The target is a bacterial propanediol utilization protein, or possibly one domain of it. Its binding site combines exposed strand edges, hydrophobic side chains and neighbouring loops.

Target sequence: MANALTIRIETTGVVRSGNSKAGNEYHMCEAFGHLPGIPYPQRFEYYAAKQNEILPAGHYECDITCRVKDDRLWFEVDPRQARRVASPAAAKAPVQAAS

The starting design is a 73-residue minibinder: SRGYRLVILRINGKEYLTIFDKNGKELLAAPVENGIVSLDKEFREKLEEALKDLRDEFVVEPDGNKFAVYKKQ

Co-folded model of the target and the binder:
């Protein structure tokens, strides 16, 4: 979608894994999302059914969908389409590198 | 603060996510279709500005891969 909203997420590599009662493997993966206009990263978990769906620790750009439900705004993140990006710390390094 | 207000309006059976300034002037509106807000670049930028302005008035509540953003009660 040409006008899709995107956010930056930071994944930690911290994963909580197990098997459901039905025996299905699951992975709950820790991440932090930088929502539009919200000053602090928001911790969340995303689901991965397979090991190869677990994002390595890093910085990513994800599309989100903005929805209205029950008079609230919802931002829905789809990490399956995450695109690895340069760290925001690397973008700040030139300022601090002047030291 | 700039005094922005973020309001969901319902007019003739249609929904809009609307941003007002401190004086009550409508700045921008985005249609909501099937629950999804139609975001162009201009609206995205203003929405981000408005959310920054209102940051102490909002709660962000994660639920899996979704985040609810709503006013504190």
């Amino acid at each position: 979608m040409a006008n899709a909203l995107t956010i930056r997420i930071e994944t930690t590599g911290v994963v909580r894994s197990g098997n459901s009662k039905a025996g299905n493997e699951y992975h709950m993966c820790e991440a932090f999302g930088h929502l539009p206009g919200i000053p602090y990263p928001q911790r969340f978990e995303y689901y991965a059914a397979k090991q190869n769906e677990i994002l390595p620790a890093g910085h990513y750009e994800c599309d989100i969908t903005c929805r209205v439900k029950d008079d609230r705004l919802w931002f829905e993140v789809d990490p399956r389409q995450a695109r690895r990006v340069a760290s925001p710390a690397a973008a700040k390094a030139p300022v601090q590198a002047a030291s | 603060s700039r005094g922005y207000r973020l309001v969901i309006l319902r007019i003739n059976g249609k929904e809009y996510l609307t941003i007002f300034d401190k004086n009550g002037k409508e700045l921008l509106a985005a249609p909501v279709e099937n629950g999804i807000v139609s975001l162009d670049k201009e609206f995205r930028e203003k929405l981000e500005e408005a959310l920054k302005d209102l940051r102490d008035e909002f709660v962000v509540e994660p639920d899996g891969n979704k985040f609810a953003v709503y006013k504190k009660q």

The site includes the target's strands at T65–V68, R72–V77 and Q42–E45, its L35–P39 loop and the region around its L5. All structures and binding outcomes here are computational estimates, and none has been measured. Each round makes swaps in the baseline, meaning the best design so far.

## Round 1: I36V

With I36V, predicted binding comes out weaker than for the baseline. The binder's I36 lies in a loop and rests against target T65 and R67. Valine keeps the branched shape but is one carbon shorter, so it may cover those side chains less well. The variant has no reliable pose in which to check this.

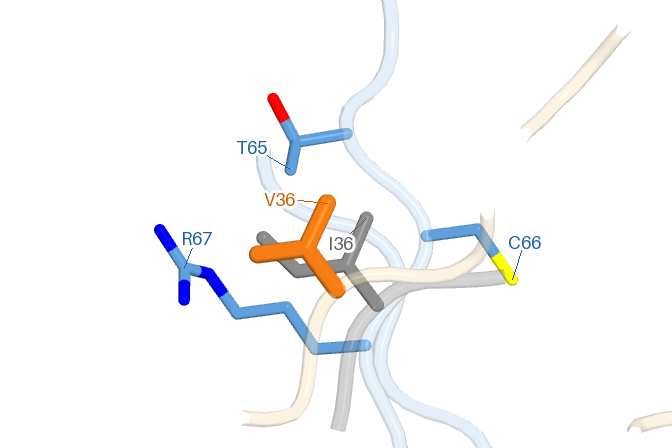
I36V beside target T65, C66 and R67, with the old side chain gray, the new one orange and target residues blue. Throughout, dashed lines are the polar contacts of just the one model drawn; the description keeps to bonds found in a majority of the models.

## Round 2: L17A/K52E

The pair L17A/K52E is predicted to underperform the baseline by a wide margin, with no dependable pose. Binder L17, on strand 2, touches target L73, while binder K52, on helix 1, meets target G37 through packing and a backbone hydrogen bond. Alanine removes hydrophobic bulk and glutamate reverses a charge, and either could be responsible.

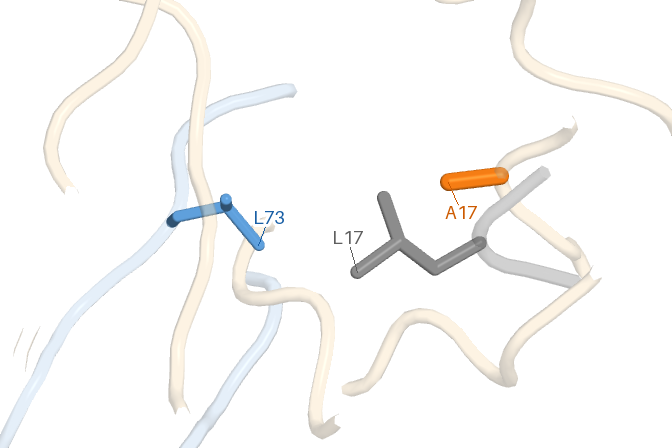
L17A near target L73, with the variant laid onto the earlier design's pose.

## Round 3: V37W/V69N

The V37W/V69N swaps sharply compromise predicted affinity, and the binder's placement becomes uncertain. Both valines make backbone hydrogen bonds: binder V37 with target C66, and binder V69 with target L73. The first also packs against target C66 and R67, the second against target F75. Tryptophan may crowd one pairing, or asparagine may be too polar for the other.

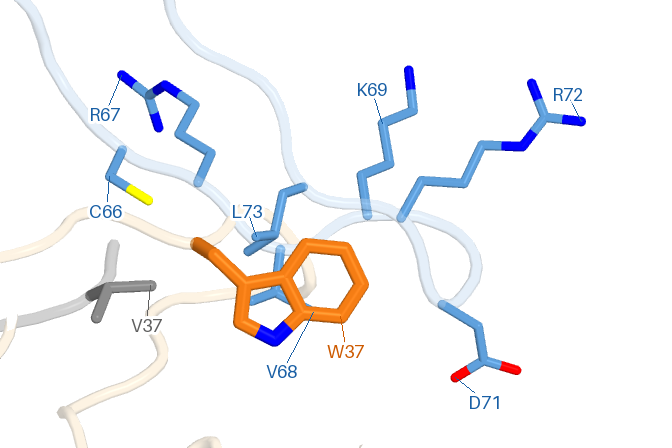
V37W near target C66, R67 and V68, with the variant laid onto the earlier design's pose.

## Round 4: L51F/G64F

Relative to the baseline, L51F/G64F greatly weakens the modelled association and yields no convincing complex. Binder L51 reaches from helix 1 to target P36, G37 and F75, and binder G64, in a loop, only grazes target F44 and E45. A rigid ring might overfill the leucine's space, or the loop might need glycine's flexibility.

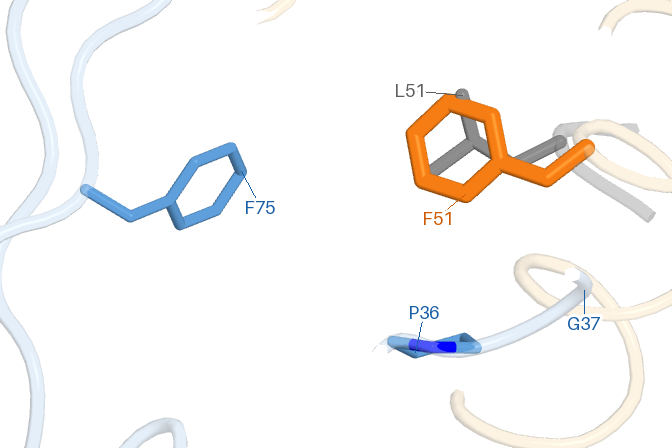
L51F beside target P36, G37 and F75.

## Round 5: R44H/K66R

With R44H/K66R, computed binding comes out far weaker, and no pose can be trusted. The binder's R44, on helix 1, lies against target L5, and its K66, on strand 5, against target W74 and E76. Histidine shortens the first side chain, while arginine keeps the second positive but broadens its tip. Their effects cannot be separated here.

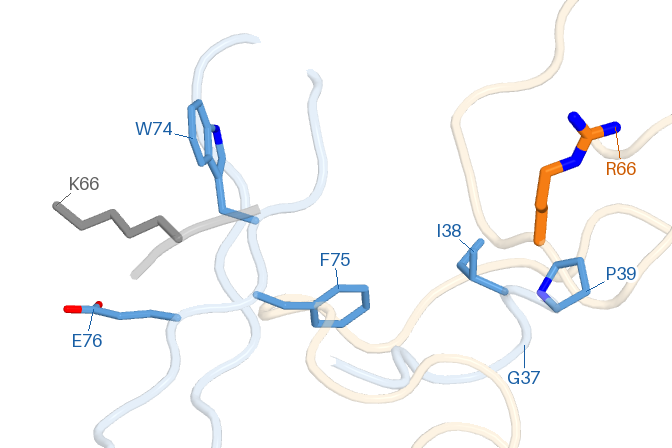
K66R near target W74, F75 and E76, with the variant laid onto the earlier design's pose.

## Round 6: K66E

Set against the baseline, K66E is predicted to fall far short. The binder's lysine contacts target W74 and E76, but the glutamate variant has no well-defined pose. A plausible cause is repulsion, since the swap puts a negative charge beside the target's acidic E76.

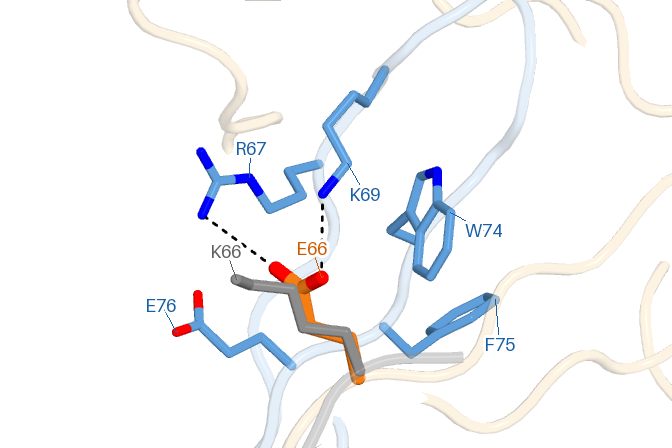
K66E with target W74, F75 and E76, along with R67 and K69.

## Round 7: D63P

The D63P mutation is expected to compromise affinity severely, and the binder no longer docks convincingly. Binder D63, on strand 4, has no lasting contact with the target, so contacts do not explain the result. Proline restricts the backbone and lacks an amide hydrogen, which may distort the turn into strand 5.

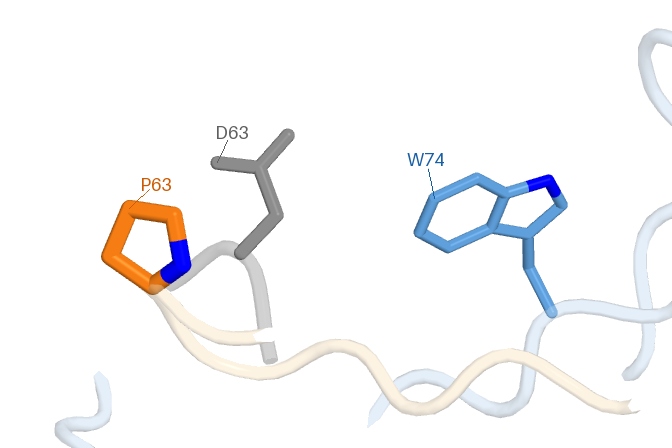
D63P shown with target W74.

## Round 8: N65D

Relative to the baseline, N65D greatly weakens the predicted association, leaving the pose unresolved. The binder's loop residue N65 hydrogen-bonds to the backbone of target V77 through both its own backbone and its side chain. Aspartate is similar in shape but cannot donate a side-chain hydrogen bond. That loss, or the new charge near target E45 and E76, could explain the drop.

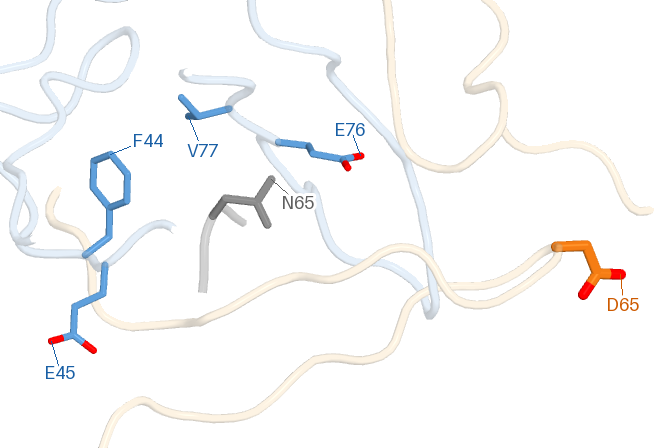
N65D near target F44, E45, E76 and V77, with the variant laid onto the earlier design's pose.

## Round 9: P62Q/F67Y

With P62Q/F67Y, modelled binding comes out much weaker, without a reliable pose. Binder P62, on strand 4, just brushes target R43. Binder F67, on strand 5, nestles among target L35, Q42, F44, F75 and V77 and pairs with the backbone of target F75. Tyrosine's hydroxyl may fit poorly in this largely hydrophobic pocket, though losing proline's rigidity could also matter.

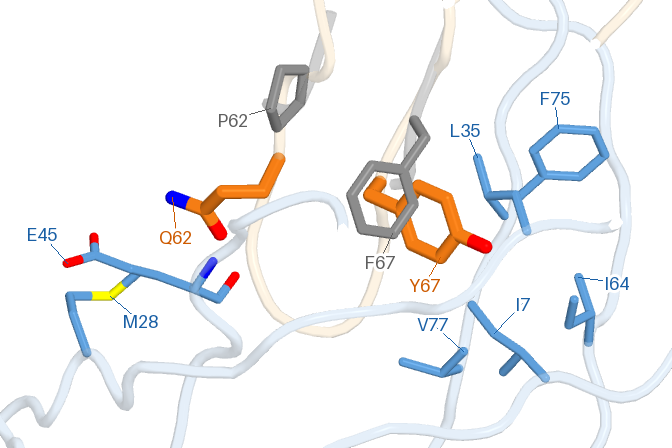
F67Y and P62Q, with target residues including L35, E45, F75 and V77.

## Round 10: K52S

The single swap K52S is predicted to outperform the baseline by a wide margin, and it is carried forward. Binder S52 keeps lysine's packing and backbone hydrogen bond with target G37, while the salt bridge between binder E61 and target R72 disappears. The contacts do not explain the gain. Perhaps a small, neutral side chain sits more easily against this target loop than a long, charged one.

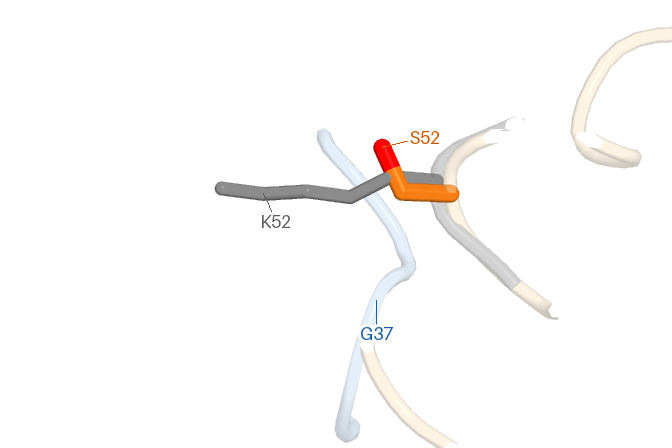
K52S beside target G37.

## Round 11: L39P/R55S

The L39P/R55S swaps compromise predicted affinity, so the K52S design remains the baseline. In the binder's loop, L39 packs against target L5 and C66, whereas proline only skims target N3. On helix 1, serine gives up the contact that binder R55 makes with target P39.

Elsewhere, binder L6 gains target L73 and binder R44 gains target N3 and A4. Binder I36, V37 and E48, however, lose their packing with target T65, R67 and P36, respectively. The new contacts apparently do not make up for the losses.

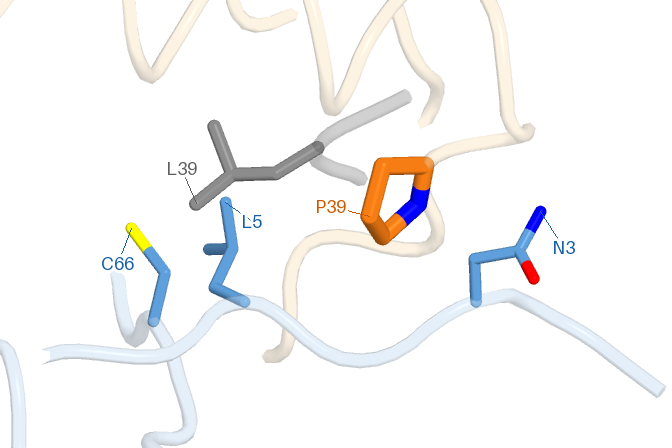
L39P with target N3, L5 and C66.

## Round 12: F58L/K66Q

Relative to the baseline, F58L/K66Q strengthens the computed association, and both swaps join K52S in the new baseline. On strand 4, binder F58 has no persistent target contact, while leucine lightly touches target I38. Binder Q66 retains lysine's contacts with target W74 and E76, which suggests that a positive charge is unnecessary there and that a neutral amide avoids the repulsion suspected for glutamate. Neither swap is tested alone, so the credit belongs to the pair.

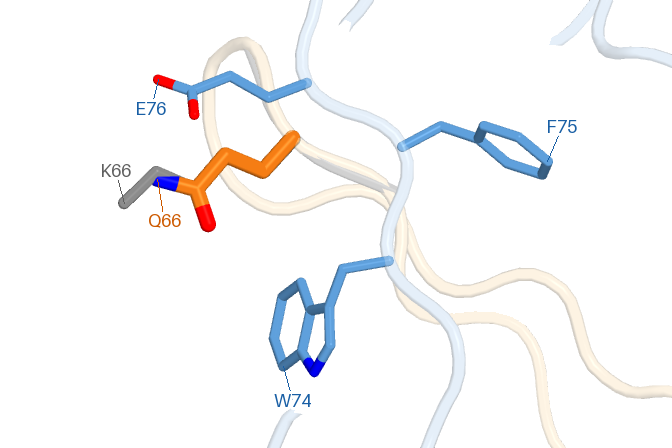
K66Q beside target W74, F75 and E76.

## Round 13: E48L/E61F

With E48L/E61F, predicted binding comes out far weaker than for the baseline. On helix 1, binder L48 keeps glutamate's contact with target P36 and adds target L5. On strand 4, phenylalanine loses binder E61's faint contact with target R72.

Binder I8 gains target R72, and binder R44 moves its hydrogen bond from the backbone of target T6 to that of N3. Binder V37 loses target R67, and binder L39 loses target C66. The added hydrophobic surface may come at the cost of a well-seated binder loop.

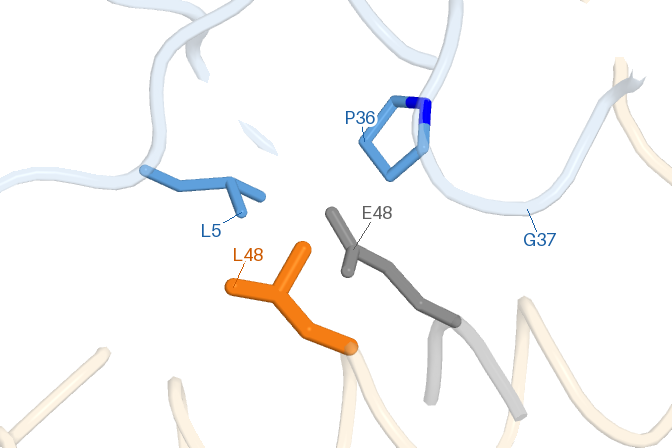
E48L with target L5, P36 and G37.

## Round 14: F67N

Compared with the baseline, F67N is expected to perform far worse, and no credible pose emerges. The binder's phenylalanine packs among target L35, Q42, F44 and V77 while pairing with the backbone of target F75. Small, polar asparagine probably leaves that pocket underfilled. As a lone swap, it points directly to the importance of this side chain.

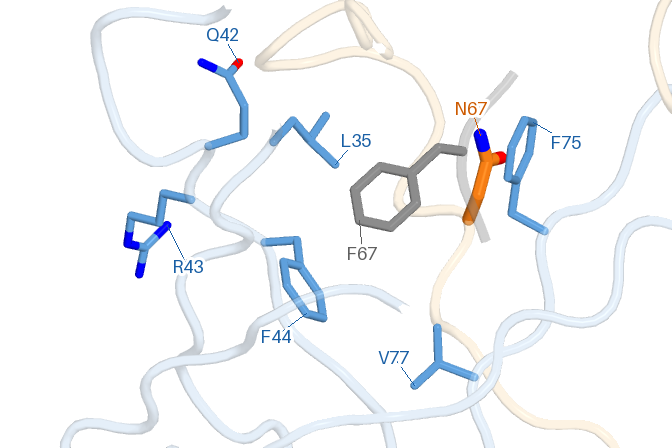
F67N among target L35, Q42, R43, F44, F75 and V77.

## Round 15: L39M/E48F

The L39M/E48F swaps heavily compromise modelled affinity. Binder M39 keeps leucine's contact with target C66 but loses target L5, and binder F48 touches only target P36, as glutamate does. As in round 13, binder V37 loses target R67 and binder R44 loses its hydrogen bond to target T6. Both variants put a hydrophobic residue at binder position 48, which hints at a shared cause without proving it.

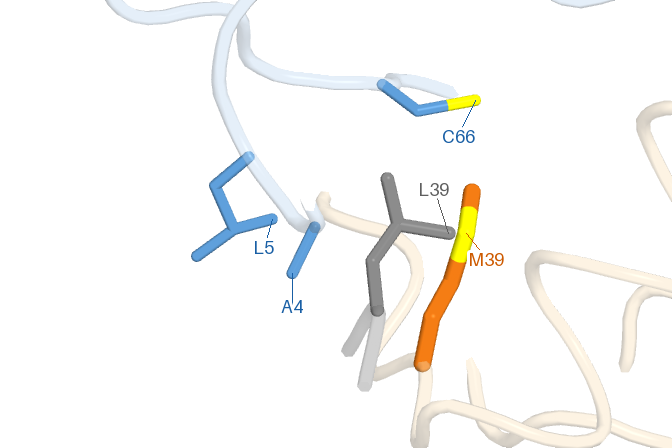
L39M beside target A4, L5 and C66.

## Round 16: G35K/D40Y

Relative to the baseline, G35K/D40Y greatly weakens the predicted association, and the binding geometry becomes uncertain. In the binder's loop, G35 makes a backbone hydrogen bond with target V68, and D40 barely reaches target A4. Lysine may disfavor a backbone shape that glycine allows, although the bulky tyrosine could also be at fault.

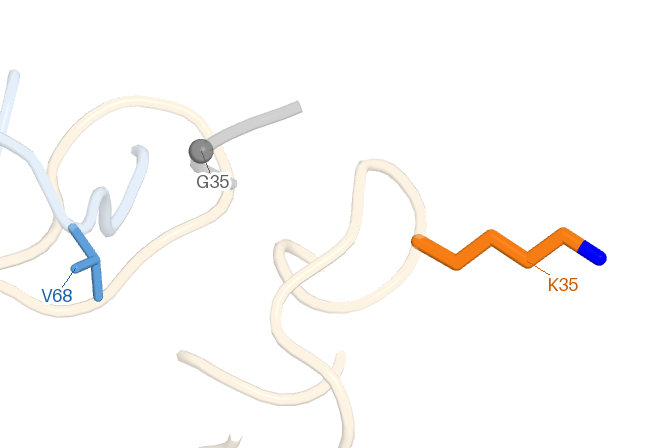
G35K near target V68, with the variant laid onto the earlier design's pose.

## What this target wants

The best design overall comes from round 12 and carries K52S/F58L/K66Q. It has a confidently modelled interface and is predicted to bind far better than the start.

Final sequence: SRGYRLVILRINGKEYLTIFDKNGKELLAAPVENGIVSLDKEFREKLEEALSDLRDELVVEPDGNQFAVYKKQ

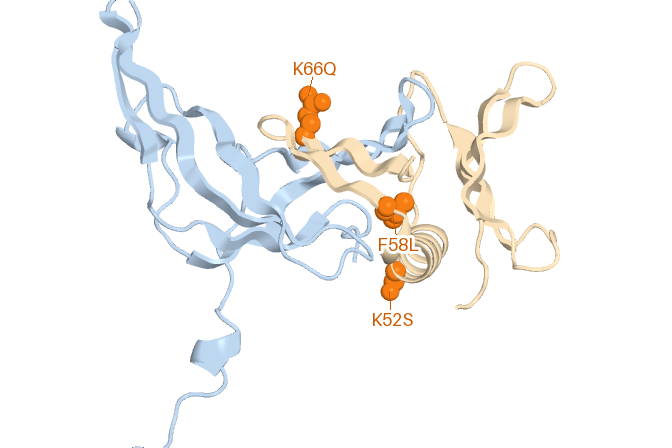
The final complex, with the target pale blue, the binder pale orange and side chains that differ from the start as orange spheres.

The predictions favor a binder that pairs with two stretches of target backbone. Binder G35 and V37 meet target V68 and C66, while binder N65, F67 and V69 meet target V77, F75 and L73. Lone swaps give the clearest side-chain preferences in the binder: a large hydrophobic ring at 67, asparagine over aspartate at 65, isoleucine over valine at 36, and serine over lysine at 52.

Paired swaps offer softer support for keeping the binder's valines at 37 and 69, leucines at 39 and 51, and glycine at 35, and for combining leucine at 58 with glutamine at 66. The binder's R44, E48 and R55 also stay, contacting target T6, P36 and P39, respectively.

The predictions argue against acidic residues at binder positions 65 and 66, proline at 63, and a small polar residue at 67. Every variant that adds a new aromatic ring also fares worse, though always alongside a second swap. Overall, the models favor preserving the backbone pairing and its close hydrophobic fit, with small or neutral side chains at selected positions around it.